# Shaping a nanobody against archaeal EF1B

The site on this archaeal protein, the guanine nucleotide exchange domain of translation elongation factor EF1B (beta/delta subunit), mixes greasy side chains with acidic residues and polar backbone. A binder has to cover the first while replacing the water that solvates the rest.

Target: MGKAALIYAVRPDGPDVDMDKLEECIRGVPYFETLEKKPFIYGMEQIIATFILDDKDPKSDPDSVEKQLSETEGVSSIEQLALTLI

Starting nanobody: QVQLVESGGGLVQAGGSLRLSCAASGSISDNYPAGWYRQAPGKERELVAAIYVDGRTNYADSVKGRFTISRDNAKNTVYLQMNSLKPEDTAVYYCNFVLLAGVGTGESDKTYWGKGTPVTVSS

Structure prediction before any mutation:
């Protein structure tokens, strides 16, 4: 009962961002579970990324995931869509 | 709250030109991508032109070489210069601003649409 699904929308800063490389970077973030590309704006895509956190792991927190996503090259904005106990 | 007001539409003969303007009310950040869409009767709304935060632009194939999007950040205004107009360009034109929240702010991006400005190109 100590697990949570954390979902982010990760949005590129321009049309020239290599979305396949961005996917690879996101897959390397700790607690990564899955991702999906979805339409964004003006012909760009966004990545909807899901992470599984464990509240018994002190390093497993949303802020650490958000920080790594925010530091990824080519990212202009991120939005937490959900944090749901599972 | 931000409101977008389009102007510059109207009736024009084929081969003519129009310049659409889209001004944002109030104070907003200078860092926003913006675009123009159009919707003809019975058709889906389509992206016509976009300008990104860094000033790069993108155009629908049907308007490349004829339309130019530009931005004046001091006035929070986006323009669409439409040259060599064709009857197929007849539509309601809508401007769109996306105010990016950035990273680590906890805020969401904010999307705004204008009410539309009709353009009719007669043959």
């Amino acid at each position: 009962m100590g697990k949570a699904a954390l979902i982010y929308a990760v949005r590129p800063d321009g049309p020239d961002v290599d979305m396949d490389k961005l996917e690879e970077c996101i897959r390397g973030v700790p607690y990564f579970e899955t991702l999906e590309k979805k339409p964004f704006i003006y012909g760009m895509e966004q990545i909807i990324a899901t992470f599984i956190l464990d509240d018994k792991d002190p390093k497993s927190d949303p802020d650490s995931v958000e920080k790594q996503l925010s530091e990824t090259e080519g990212v202009s904005s991120i939005e937490q869509l959900a944090l749901t106990l599972i | 709250q931000v409101q977008l007001v389009e102007s510059g539409g109207g009736l024009v003969q084929a081969g003519g030109s129009l310049r659409l303007s889209c001004a944002a009310s109030g104070s907003i950040s200078d860092n926003y991508p913006a675009g123009w869409y159009r919707q003809a009767p019975g058709k889906e709304r389509e992206l016509v032109a976009a300008i990104y935060v860094d000033g790069r632009t993108n155009y629908a194939d049907s308007v490349k070489g004829r339309f130019t999007i530009s931005r004046d950040n001091a006035k929070n205004t986006v323009y669409l210069q439409m040259n060599s107009l064709k009857p197929e360009d007849t539509a309601v034109y809508y401007c769109n601003f996306v105010l990016l929240a950035g990273v680590g702010t906890g805020e969401s991006d904010k999307t705004y649409w204008g009410k539309g400005t009709p353009v009719t190109v007669s043959s």

Numbering runs sequentially along each chain, not by an antibody scheme. All structures are predicted, and each outcome comes from comparing modelled interfaces, not from measurement. Every mutant is made from and compared with the parent, the best design so far.

## The CDR loops and the target's hydrophobic patch

Problem: How does Y52L, in the binder's CDR2, fare?

Solution: It ranks worse. The parent's Y52 lies against target P15, Y42 and M44 and hydrogen-bonds to the Y42 backbone, whereas the mutant cannot be placed reliably. Leucine probably lacks the breadth to cover this patch.

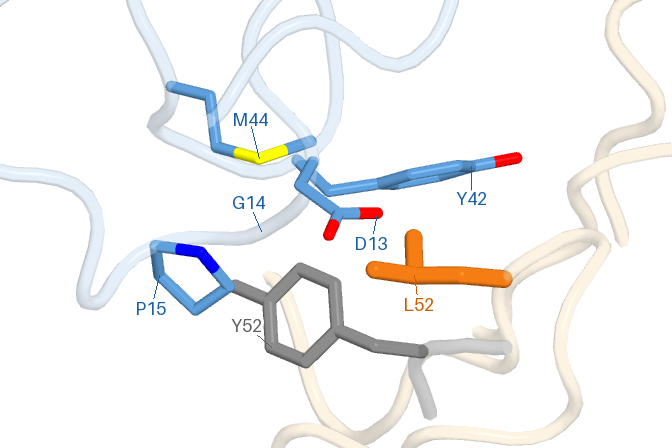
Y52L near target P15, Y42 and M44, with the old side chain gray, the new one orange and target residues blue. The close-ups each come from a single predicted structure, whose polar contacts are dashed; the text counts only contacts that most of the models share.

Problem: What happens when Y52F is paired with V98A in CDR3?

Solution: The ranking barely moves, so the parent stays. F52 lacks the hydroxyl's hydrogen bond but covers the same patch, plus target G14. A98 loses valine's contact with target I41, keeps Y42 and bonds to it through its backbone. Other bonds rearrange, perhaps offsetting the losses.

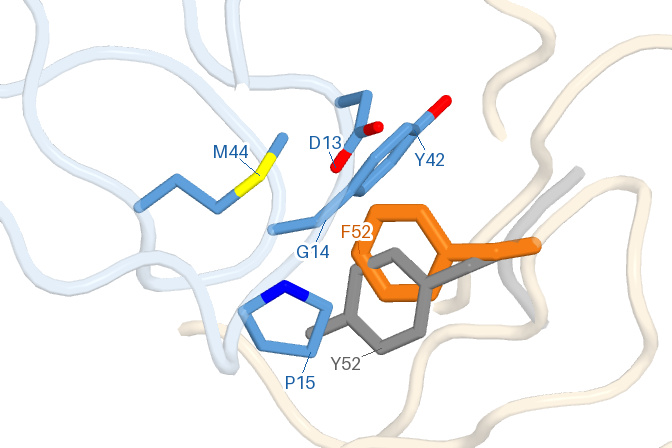
Y52F near target G14, P15, Y42 and M44.

Problem: What about Y52R with N96T in CDR3?

Solution: This mutant ranks worse and has no dependable pose. It puts a charge on the hydrophobic patch and replaces N96, which touches and hydrogen-bonds to target Y42. Either substitution could be responsible.

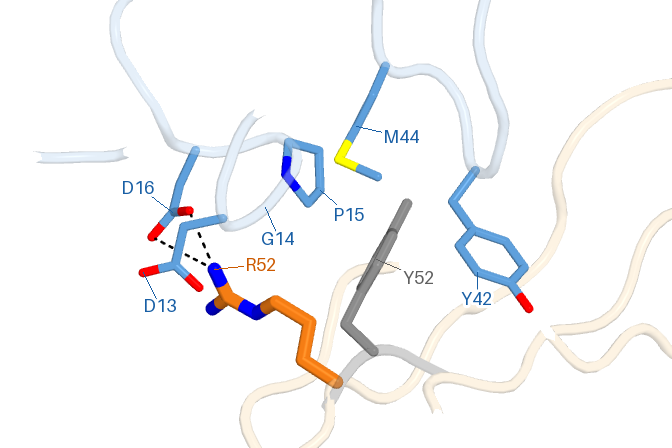
Y52R near target P15, Y42 and M44.

Problem: How does G104S, in CDR3, compare?

Solution: It ranks about level and is not kept. G104 only grazes target E66, and serine finds no lasting partner. Binder V103 loses contact with target I78, apparently at little cost.

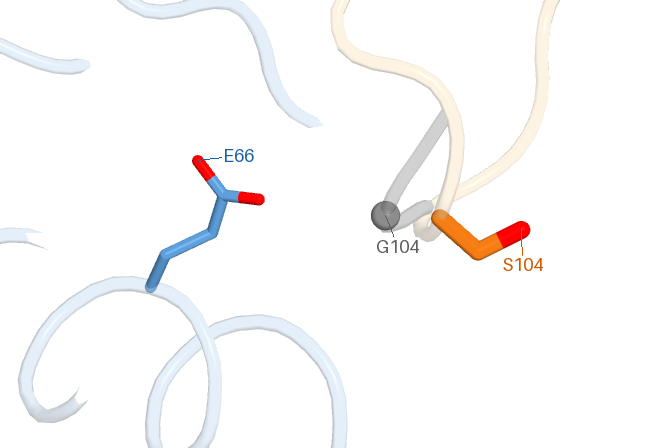
G104S near target E66.

Problem: What does P33V do in CDR1?

Solution: The design ranks worse. P33 rests against target I41 and Y42, while the valine mutant has no trustworthy placement. Valine is also hydrophobic, so proline's shape or its restraint on the backbone probably matters.

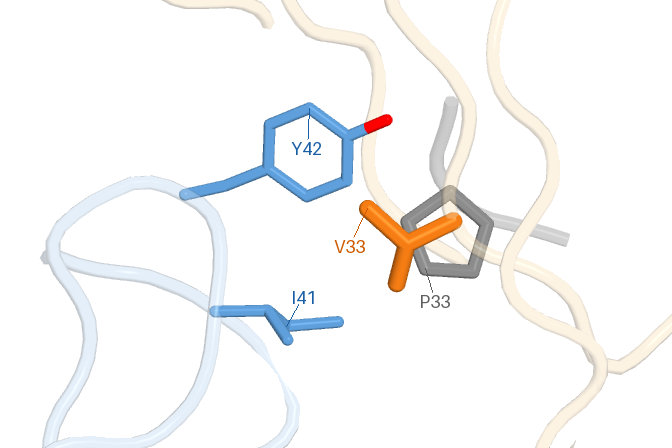
P33V near target I41 and Y42.

Problem: What is the effect of N96D?

Solution: The rank is essentially unchanged, and the parent stays. Aspartate, similar in shape to asparagine, still touches and hydrogen-bonds to target Y42, although the bond from its backbone is lost.

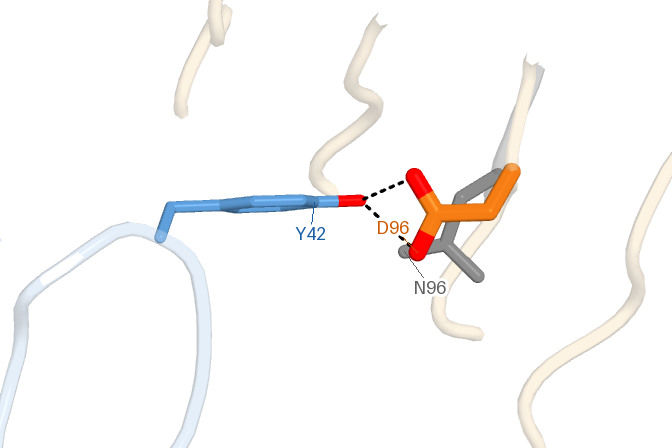
N96D near target Y42.

Problem: How does P33R fare?

Solution: It ranks worse, without a reliable pose. A long, charged side chain replaces the compact ring beside target I41 and Y42. As with valine, losing proline itself may be the trouble.

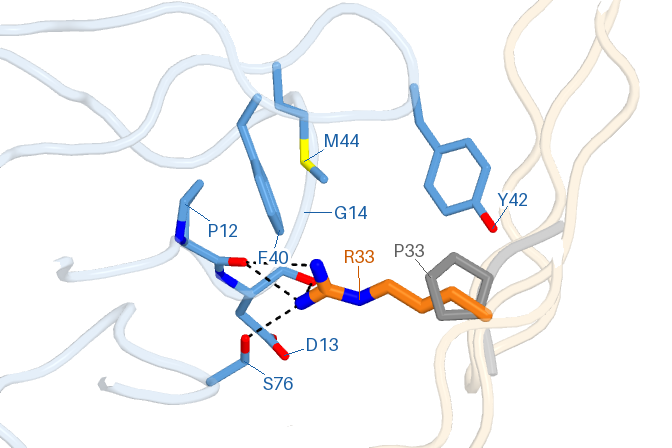
P33R near target F40, Y42 and M44.

Problem: What does V98A do alone?

Solution: On its own it ranks worse, and the complex becomes uncertain. Trimming valine plausibly weakens the packing against target I41 and Y42. The contacts do not explain why it is tolerated alongside Y52F.

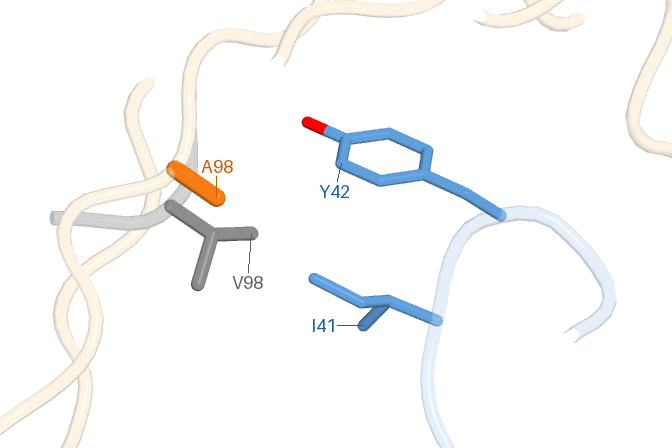
V98A near target I41 and Y42.

Problem: How does Y52S fare with D109Q in CDR3?

Solution: The pair ranks worse and yields no credible pose. Serine removes the ring at 52, and glutamine removes the charge of D109, which forms a salt bridge with target R11 and a hydrogen bond with S77. The two effects cannot be separated.

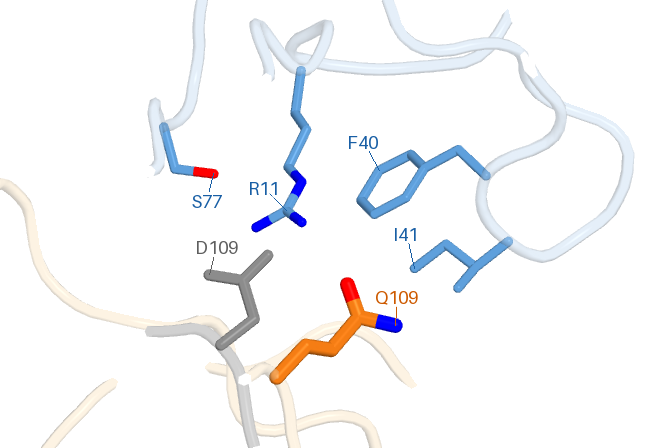
D109Q near target R11 and S77.

## CDR2 and the target's acidic loop

Problem: What follows from R56S in CDR2?

Solution: The mutant ranks far better and becomes the parent. R56 forms a salt bridge with target D16, whereas serine merely brushes G14 and P15. Yet binder Y52 now reaches G14, and V53 touches target S76 and pairs backbones with D13, while V103 and D109 let go of S77. The bulky arginine may have held CDR2 away from a closer fit.

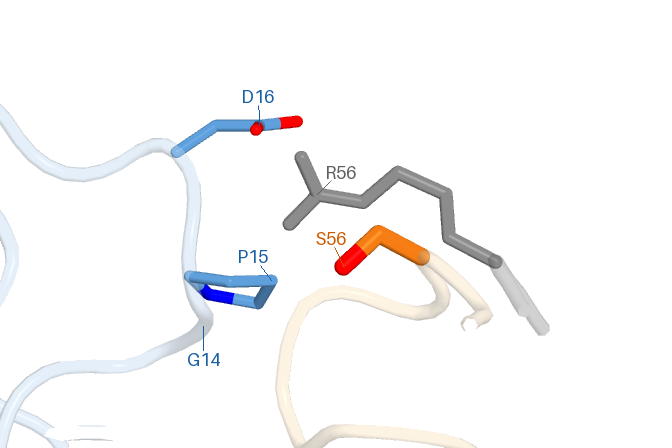
R56S near target G14, P15 and D16.

Problem: How does Y52F fare with D54N, also in CDR2?

Solution: Together they rank better, and both carry forward. F52 keeps the ring's contacts without the hydroxyl's bond. N54 retains aspartate's packing and backbone pairing with target D13 and adds a hydrogen bond to D16. Binder N31 and N58 gain bonds to the backbones of target S76 and Y42, respectively. Removing a negative charge beside acidic residues plausibly helps, though neither substitution is tested alone.

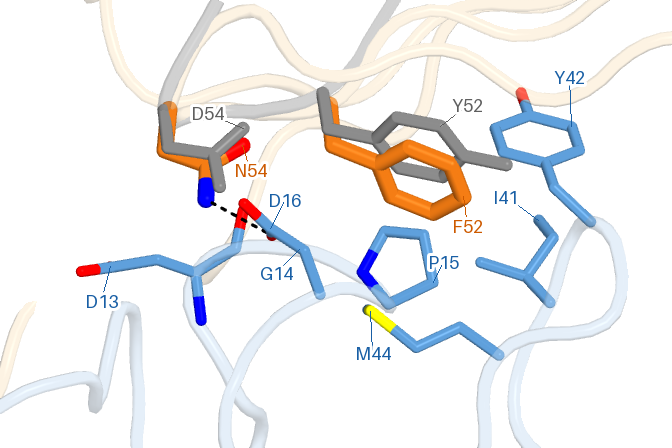
Y52F and D54N near target D13, D16, Y42 and M44.

Problem: What do N31M in CDR1 and N54K do together?

Solution: They rank far worse. M31 loses the bond to the target S76 backbone. K54 forms a salt bridge with target D13 but gives up the backbone pairing and the D16 bond, and binder V53 and N58 lose contacts too. The salt bridge appears not to repay the disrupted network.

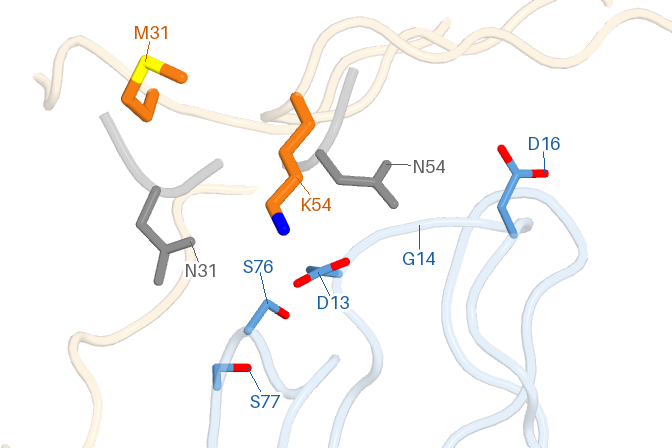
N54K and N31M near target D13, D16 and S76.

## CDR3 and the target's strand

Problem: How does V103G, in CDR3, compare?

Solution: It ranks better and is the new parent. Valine leans on target E66, S70 and I78, whereas glycine pairs its backbone with that of I78. Binder A101 now meets target E79, and T105 bonds to Q80. Losing the side chain probably lets the loop settle along the strand.

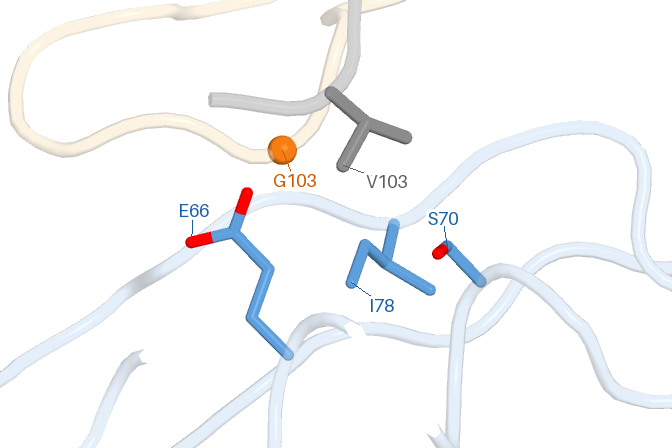
V103G near target E66, S70 and I78.

Problem: What happens with G102K and S108R, both in CDR3?

Solution: This pair ranks better and is adopted. G102 only skims target E66 and I78, but K102 hydrogen-bonds to the S76 backbone. R108, like serine, hardly reaches target E79. The backbone of binder A101 gains bonds to target S77 and I78, and S56 bonds to D16. Positive charge may suit this acidic surface, but neither substitution can take sole credit.

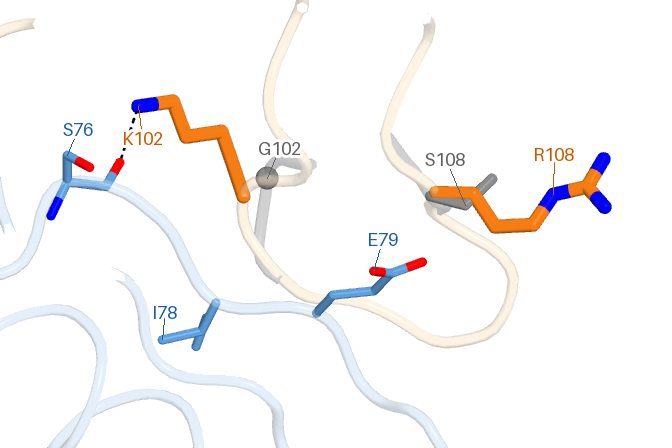
G102K and S108R near target S76, I78 and E79.

Problem: What is the effect of G103A?

Solution: The mutant ranks worse. Alanine touches target E66 and I78 but loses the backbone pairing with I78, and the new bonds of binder A101 and S56 disappear. Like valine, even a methyl group seems to obstruct the close approach.

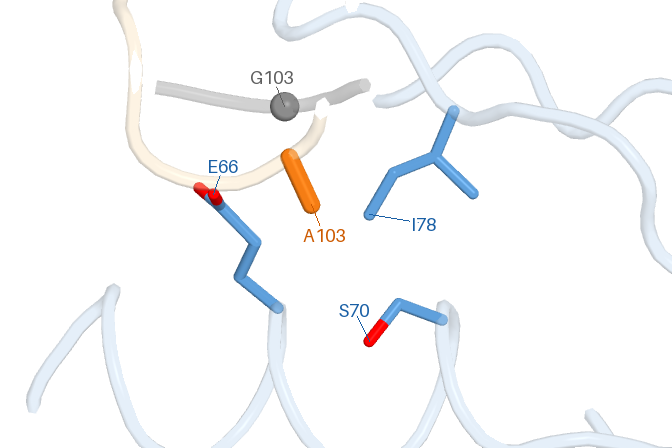
G103A near target E66 and I78.

## Both flanks of the interface

Problem: How do F52Y and R108K fare together?

Solution: They rank much the same as the parent, which stays. Y52 restores its bond to the target Y42 backbone, and K108 forms the salt bridge with E79 that arginine lacks. Binder S56 and N58 lose their bonds, however, so gains and losses may cancel.

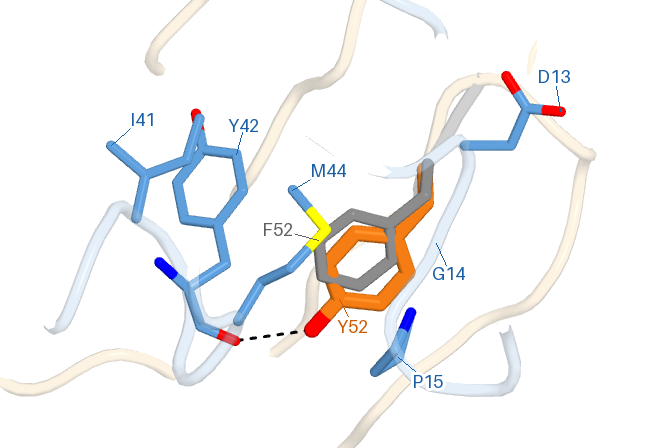
F52Y near target G14, P15, Y42 and M44.

Problem: What about N54Y with T105Q in CDR3?

Solution: This mutant ranks worse and is dropped. Y54 still touches target D13 but loses the backbone pairing and the D16 bond, while Q105 only grazes Q80, to which threonine bonds. Binder V53 and S56 also lose contacts. As with lysine, a larger residue at 54 may unseat CDR2, though T105Q could contribute.

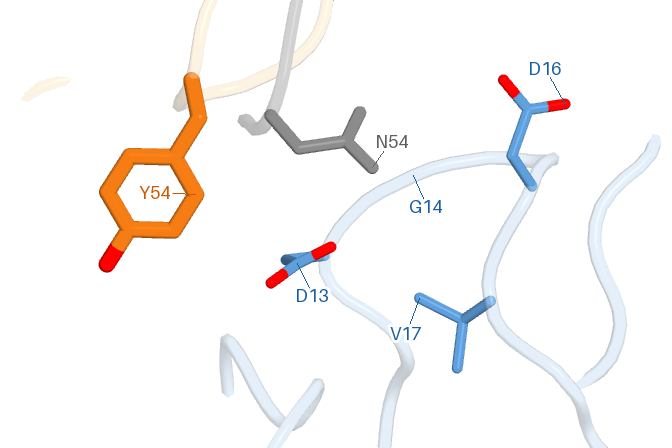
N54Y near target D13, G14 and D16.

## The whole interface

The best design carries Y52F, D54N, R56S, G102K, V103G and S108R. It ranks far better than the starting nanobody, and its interface is predicted with confidence.

Final nanobody: QVQLVESGGGLVQAGGSLRLSCAASGSISDNYPAGWYRQAPGKERELVAAIFVNGSTNYADSVKGRFTISRDNAKNTVYLQMNSLKPEDTAVYYCNFVLLAKGGTGERDKTYWGKGTPVTVSS

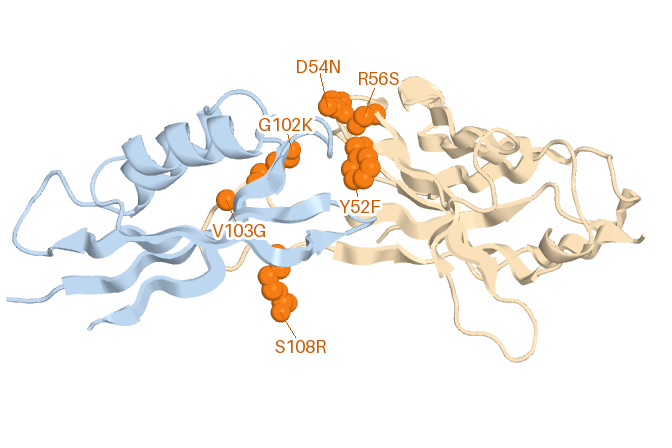
The final complex, with the target pale blue, the binder pale orange and side chains that differ from the start as orange spheres.

The predictions favor enclosing target Y42 with binder P33, framework Y37 and L47, A50 and an aromatic ring at 52, either phenylalanine or tyrosine. Valine at 98 covers neighboring target I41, and asparagine or aspartate at 96 supplies a hydrogen bond to Y42.

At the target's D13–D16 loop, they favor small, neutral, polar residues such as N54 and S56, with V53 and N54 pairing backbones with D13. Along target S76–Q80, they favor a close-lying CDR3, with glycine at 103 and hydrogen bonds from A101, K102 and T105. Binder D109 keeps its salt bridge with target R11.

The modelled results argue against replacing P33, losing the ring at 52, adding bulk at 54 or 56, or putting a side chain at 103. Here, a salt bridge appears to be a poor trade for close backbone pairing.